Target, the biotin transport system ATP-binding protein from Actinomycetota: MLHETSLHLTERSTALVGPNGSGKSTLARLVNGLVTATTGRVLVDGLDVAREGAEVRRRVGFVFTDPAAQLVMPTAVEDVALSLRRRHRDRAQRRAAAEAVLAAHGLAGLGDRSVHSLSGGQRQLLALAGVLATDPSVLVADEPTTLLDLGNARRVGDLLLGLPQQLVLVTHDLDLAARCERALLVDAGRVVADGAAPDVVAHYRATA

Starting minibinder: MIELTFSALDHLDEDIDEDMVLTVIFPDGEEMRVTFRRGKKVATTLYILRTLIRVHGARLRYAERYREAIEEILRN

Folding the sequences together gives this model.
Amino acid sequence: MLHETSLHLTERSTALVGPNGSGKSTLARLVNGLVTATTGRVLVDGLDVAREGAEVRRRVGFVFTDPAAQLVMPTAVEDVALSLRRRHRDRAQRRAAAEAVLAAHGLAGLGDRSVHSLSGGQRQLLALAGVLATDPSVLVADEPTTLLDLGNARRVGDLLLGLPQQLVLVTHDLDLAARCERALLVDAGRVVADGAAPDVVAHYRATA
Amino acid sequence: MIELTFSALDHLDEDIDEDMVLTVIFPDGEEMRVTFRRGKKVATTLYILRTLIRVHGARLRYAERYREAIEEILRN
């Protein structure tokens, strides 16, 4: 449950931190319209999520914790190509564009590989590549590094923070959270701290 | 006083309780088979299905036994 709150997220990156069950993921899901506010409203780029949900869904990409749940096609190239169908109606052009996307995300040459043969890090990069291929303006990432080893978690974290898209990041990785511009500490369904990410993270470490 | 009820939100944190196979039909007539496996989150399934329908203009075809589960997911 999220209690009444008023938030204006204008920073390039905003981290949502706090204990499990605090409402962090629910808040993230409100941004892309997966969850509808029972009272009040959510605006993305001036669009009311409840009234203009289809357009909001085109602008807000969502990366889930478990990439296996998000990858629906048998091979890497097919999964990325799914995201490119609106932009590339010709199959040969779509496949070529999908291969270019894979190469840009460190997956060159893996297009015909079964998604199940990829490492956990490779699957997360693939899921991210597919979401970004839809050309969103906002990316919401819900614990995107939680299932990854240290090296892959750093790689995904660096990728996310280097994106031109506005990032809303739910994470328990406080070092990653502190690298965002802003952070919100969510506890018991309320935003209890809001400010510069290093300061909010320091506060959370000291009071946790 | 404003209050959000998590009972309305519990569908999204639930797991799919059976494998579901759907045919996705795009406006150009191309069809593809998509499988949502038992144990995956409803939230992820909803996101993917809404993207296919609302962003890509796809229609869904599936066995009658899946109808109630899929309609409940999409109702969110």

All structures and effects on binding were computed predictions, not measurements.

## Design 1: Tyr47→Gly

The Tyr47→Gly variant was predicted to bind far less strongly than the starting incumbent. From the binder's helix, Tyr47 had lain against target Leu34, Phe62 and Phe64 and hydrogen-bonded to the Phe62 backbone. With glycine, the binder could not be placed reliably, suggesting that the ring was an anchor.

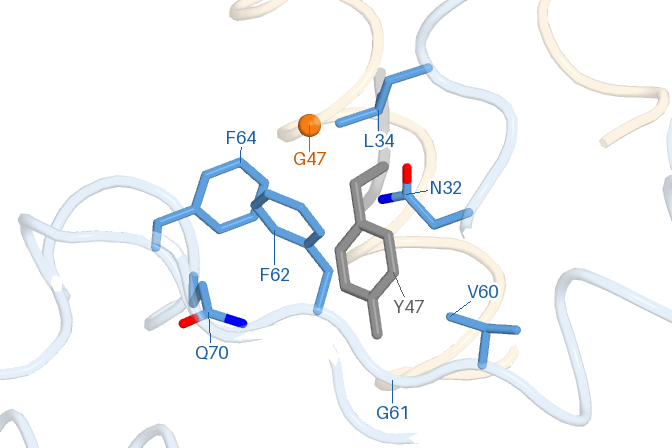
Tyr47→Gly, with the old side chain gray, the new residue orange and target residues, including Leu34, Phe62 and Phe64, blue. These views use one predicted model apiece and draw its polar contacts as dashes; only those that persist from model to model count as bonds in the text.

## Design 2: Leu4→Phe + Asp13→Trp

Leu4→Phe + Asp13→Trp was modelled as about as good a binder as the incumbent, which stayed. On the binder's first strand, Phe4 reached a hydrophobic target patch including Leu7, Leu27 and Leu30, where leucine had made no stable contact. Binder loop residue 13 lost its salt bridge to target Arg29, so gain and loss may have cancelled.

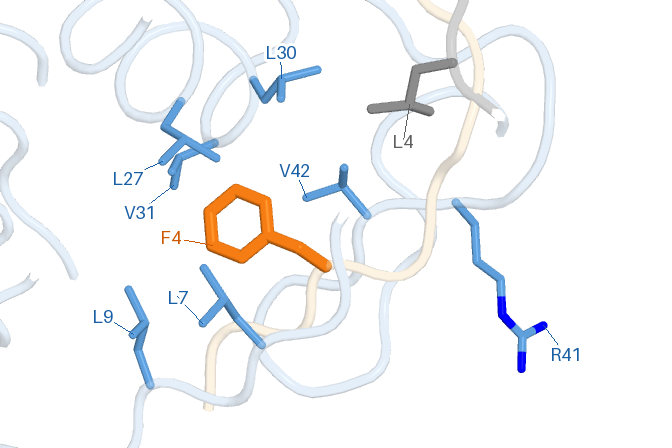
Leu4→Phe near target Leu7, Leu27 and Leu30, with the old binder overlaid on the new pose.

## Design 3: Lys40→Ser

Predicted binding after Lys40→Ser improved, and the swap was kept. Binder loop residue Lys40 had paired with target Asp66 and rested on Ala69, whereas serine only grazed Ala69. Binder Leu4 gained contact with target Leu30, but the local contacts did not explain the improvement.

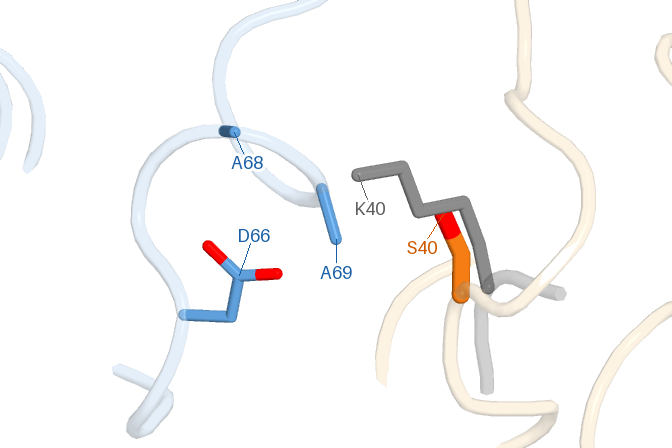
Lys40→Ser beside target Asp66, Ala68 and Ala69.

## Design 4: Met1→Ile + Tyr47→Phe

The Met1→Ile + Tyr47→Phe variant seemed, in the prediction, to bind less strongly than the incumbent. At the binder's tip, Ile1 made backbone hydrogen bonds to target Asp45 and Gln166. Binder Phe47, lacking the hydroxyl, lost the bond to target Phe62 and left Phe62 and Phe64 for Asn32 and Arg57. That was a plausible cause, although neither swap was tried alone.

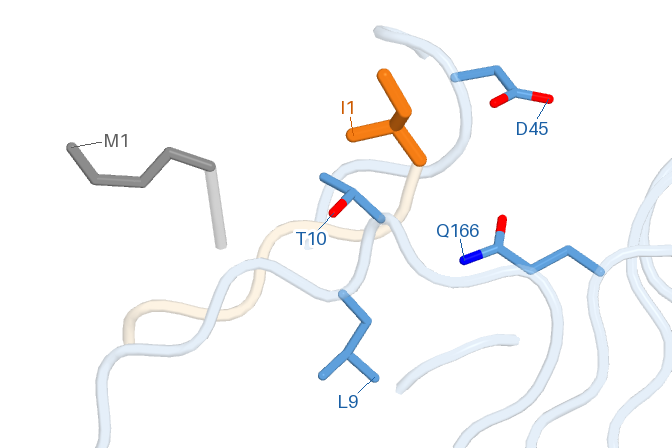
Met1→Ile near target Thr10, Asp45 and Gln166, with the old binder overlaid on the new pose.

## Design 5: Thr44→Phe

Thr44→Phe gave a worse predicted binder than the incumbent. This binder helix position still touched target Phe64 and Ala69 but no longer Gln70. The ring found no new partner and may have been too bulky.

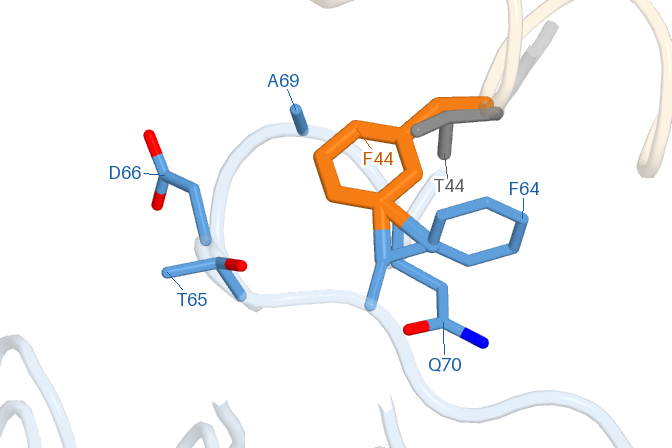
Thr44→Phe beside target Phe64, Ala69 and Gln70.

## Design 6: Thr44→Ala

Computed binding after Thr44→Ala improved, making this the incumbent. Like phenylalanine, alanine kept target Phe64 and Ala69 and lost Gln70, so size probably separated the outcomes. A small residue may have let the binder settle closer: its Thr35 gained a backbone hydrogen bond with target Val72, and its Leu9 with target Thr38.

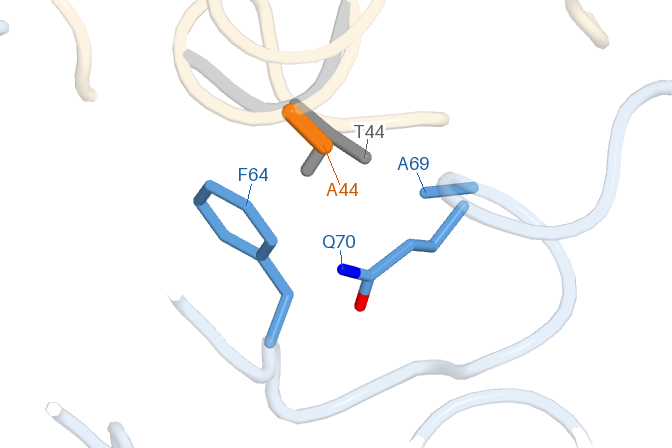
Thr44→Ala beside target Phe64, Ala69 and Gln70.

## Design 7: Glu30→Tyr + Ile48→Tyr

The Glu30→Tyr + Ile48→Tyr variant was predicted to bind far less strongly than the incumbent, and no trustworthy complex emerged. Glu30, on the binder's third strand, had formed salt bridges with target Arg85 and Arg94, while Ile48 in its helix had met target Gln70 and Val72. Lost charge pairing, crowding or both could have been responsible.

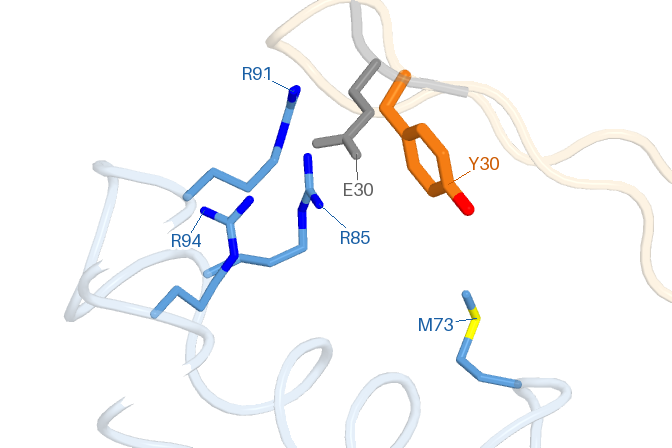
Glu30→Tyr near target Arg85, Arg91 and Arg94.

## Design 8: Phe6→Ala

Phe6→Ala was modelled as a better binder than the incumbent and replaced it. On the binder's first strand, alanine gave up the ring's contacts with target Leu2, Leu27 and Leu30 but kept the backbone pairing with Thr5. Binder Leu4 now reached target Leu27, and binder Ser7 bonded to the backbone of target Thr39. Removing the ring perhaps let the strand seat better.

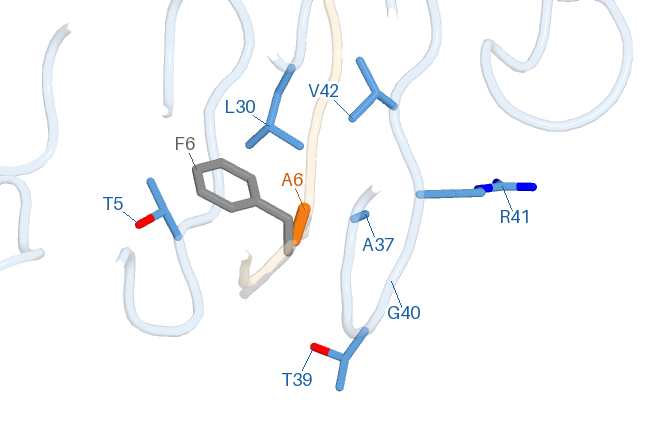
Phe6→Ala near target Thr5, Leu30 and Thr39.

## Design 9: Ala8→Val + His56→Thr

Expected binding after Ala8→Val + His56→Thr fell below the incumbent's. Binder loop residue Val8 added contacts with target Leu2, Thr26 and Val35, while the binder's helix position 56 shifted from target Arg86 to Arg85. Binder Ser7 lost its hydrogen bonds to target Thr39, which may have outweighed the extra packing.

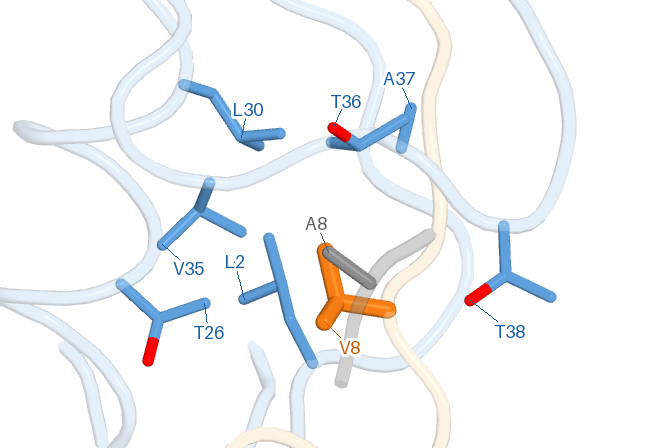
Ala8→Val among target Leu2, Thr26, Leu30 and Val35.

## Design 10: Glu3→Ile

The Glu3→Ile variant seemed, as modelled, to bind about as strongly as the incumbent and was not kept. Either residue on the binder's first strand lay against target His8 and Leu43 and paired with the Leu43 backbone, so charge apparently mattered little here.

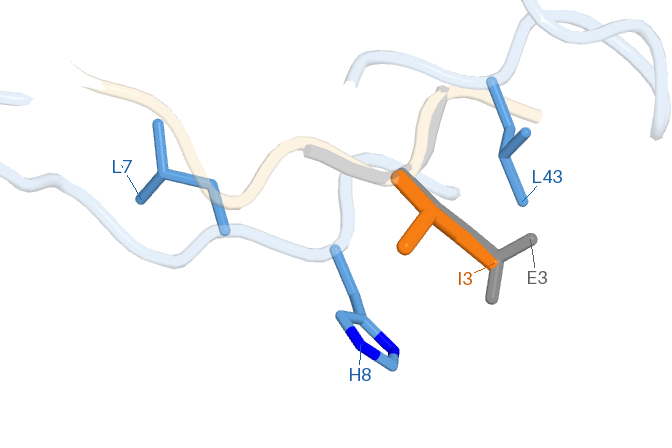
Glu3→Ile beside target His8 and Leu43.

## Design 11: Leu9→Ile

Leu9→Ile gave roughly as good a predicted binder as the incumbent, which remained. In this binder loop, both isomers touched target Met1 and made a backbone hydrogen bond to Thr38, suggesting that branching was unimportant.

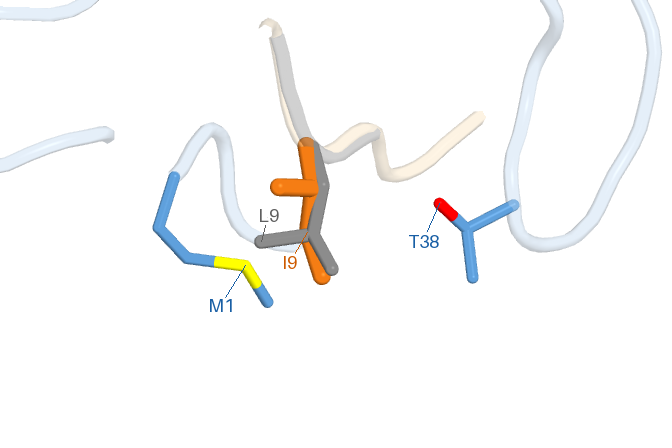
Leu9→Ile beside target Met1 and Thr38.

## Design 12: Glu3→Phe + Ala44→Met

Predicted binding after Glu3→Phe + Ala44→Met was reduced. Binder Phe3 preserved the glutamate's contacts. Binder Met44 reached target Gln70, but the binder's Arg37 and Ser40 lost hold of target His116 and Ala69, respectively. This fitted a preference for a small residue at position 44, though the swap was not isolated.

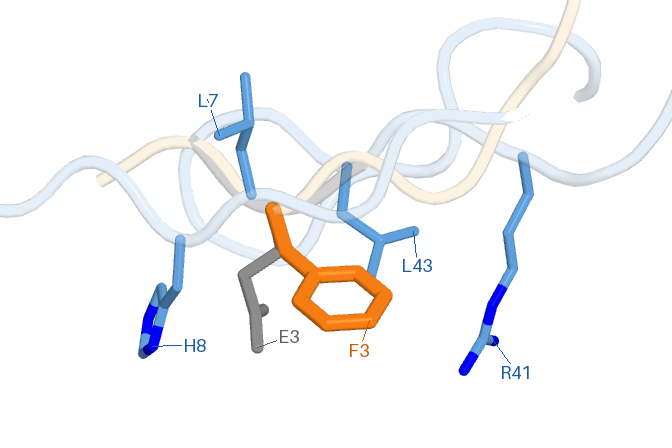
Glu3→Phe beside target His8 and Leu43.

## Design 13: Asp13→Glu

The Asp13→Glu variant was computed to bind about as strongly as the incumbent and was set aside. The binder loop kept its salt bridge to target Arg29, which apparently accepted either length of acid.

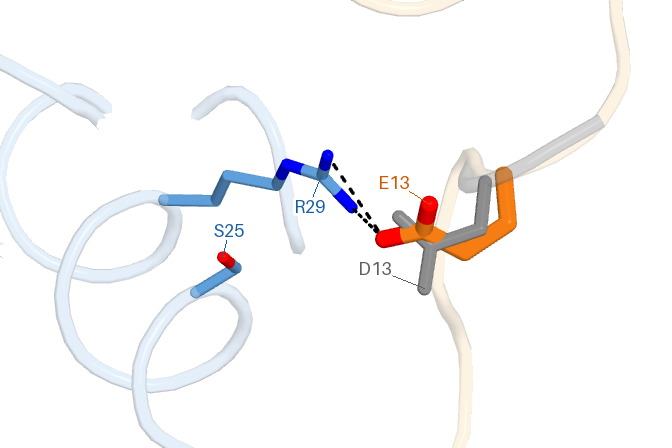
Asp13→Glu near target Ser25 and Arg29.

## Design 14: Met1→Asn + Arg54→Glu

Met1→Asn + Arg54→Glu made a better predicted binder than the incumbent, and both swaps were carried forward. Binder Asn1 hydrogen-bonded to target His8, where methionine had only packed. In the binder's helix, Arg54 had sat close to the likewise positive target Arg57; glutamate formed a salt bridge with it and also contacted target Ala54 and Arg58. Turning repulsion into attraction probably helped, but the contributions could not be separated.

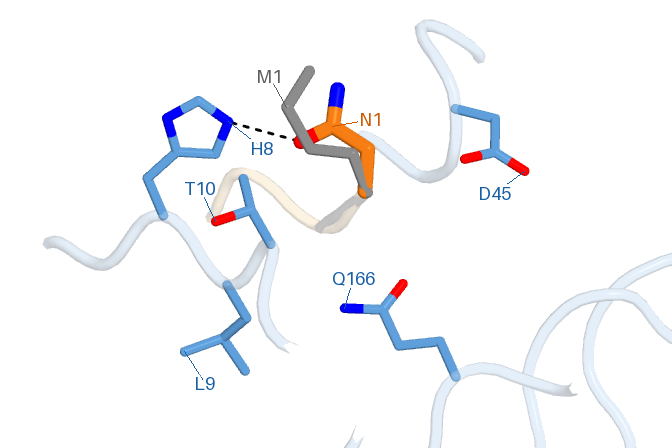
Met1→Asn near target His8, Asp45 and Gln166.

## Design 15: Asp10→Gly + Met32→Glu

Modelled binding after Asp10→Gly + Met32→Glu improved, and the pair joined the incumbent. Binder loop residue 10 lost its hydrogen bond to target Thr26 and its salt bridge to Arg29, but binder His11 engaged both instead, perhaps helped by glycine's flexibility. On the binder's third strand, Glu32 touched target Met73 as methionine had. Which swap helped remained unclear.

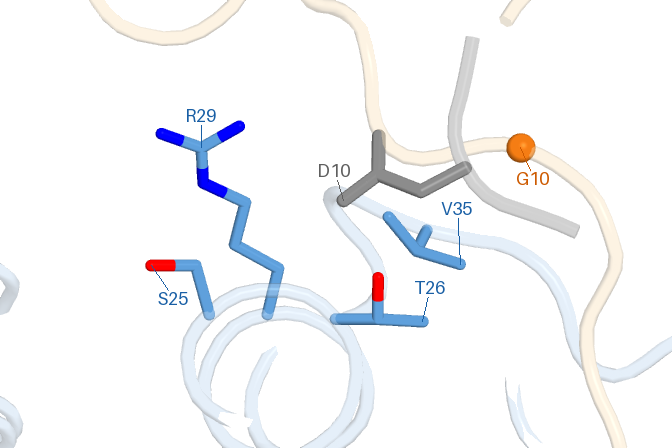
Asp10→Gly near target Thr26, Arg29 and Val35.

## Design 16: Phe36→Ser

The Phe36→Ser variant was predicted to bind less strongly than the incumbent. Phe36, on the binder's third strand, had covered target Val72, while small, polar serine made no lasting contact. Binder His11 also let go of target Thr26 and Arg29, suggesting that the ring steadied the wider interface.

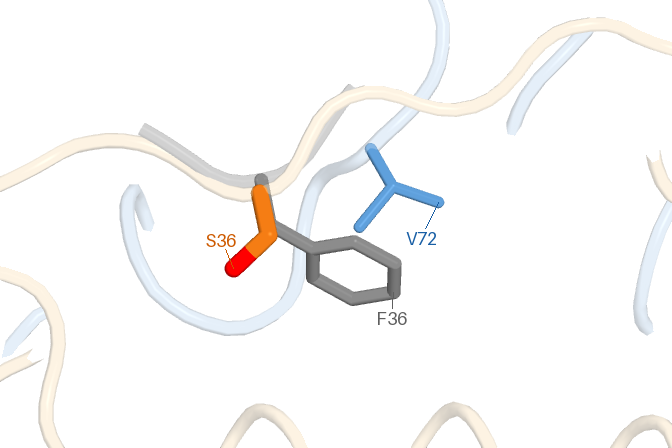
Phe36→Ser beside target Val72.

## What the predictions favored

Design 15 was the best overall, with far better predicted binding than the start. It carried Met1→Asn + Phe6→Ala + Asp10→Gly + Met32→Glu + Lys40→Ser + Thr44→Ala + Arg54→Glu.

Final sequence: NIELTASALGHLDEDIDEDMVLTVIFPDGEEERVTFRRGSKVAATLYILRTLIEVHGARLRYAERYREAIEEILRN

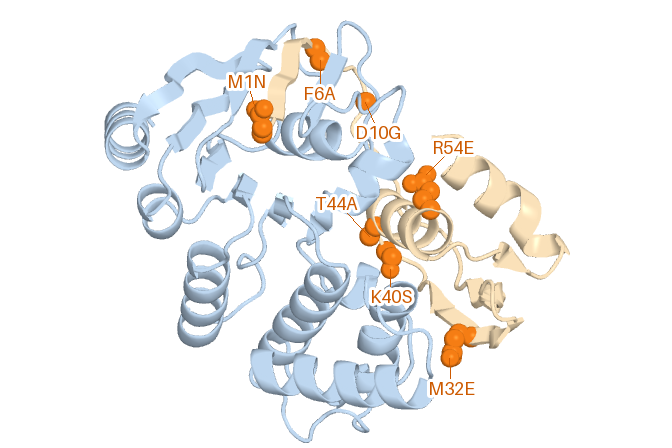
The final complex, with the target pale blue, the binder pale orange and side chains differing from the start as orange spheres.

The predictions favored a binder helix with tyrosine at 47 against target Phe62 and Phe64, alanine at 44 and isoleucine at 48. They also favored a first strand paired with the target's backbone, small residues at binder positions 6, 8 and 40, and phenylalanine at 36 over target Val72. Acids suited the target's arginines, with binder Asp28 and Glu30 facing target Arg85 and binder Glu54 facing target Arg57. Binder positions 3, 9 and 13 tolerated the single swaps tried.

The changes to avoid were stripping the binder's rings at 47 or 36 and adding bulk at 44. On the weaker evidence of paired swaps, the predictions also disfavored removing the hydroxyl at 47, losing the acid at 30 and enlarging residue 8 or 48.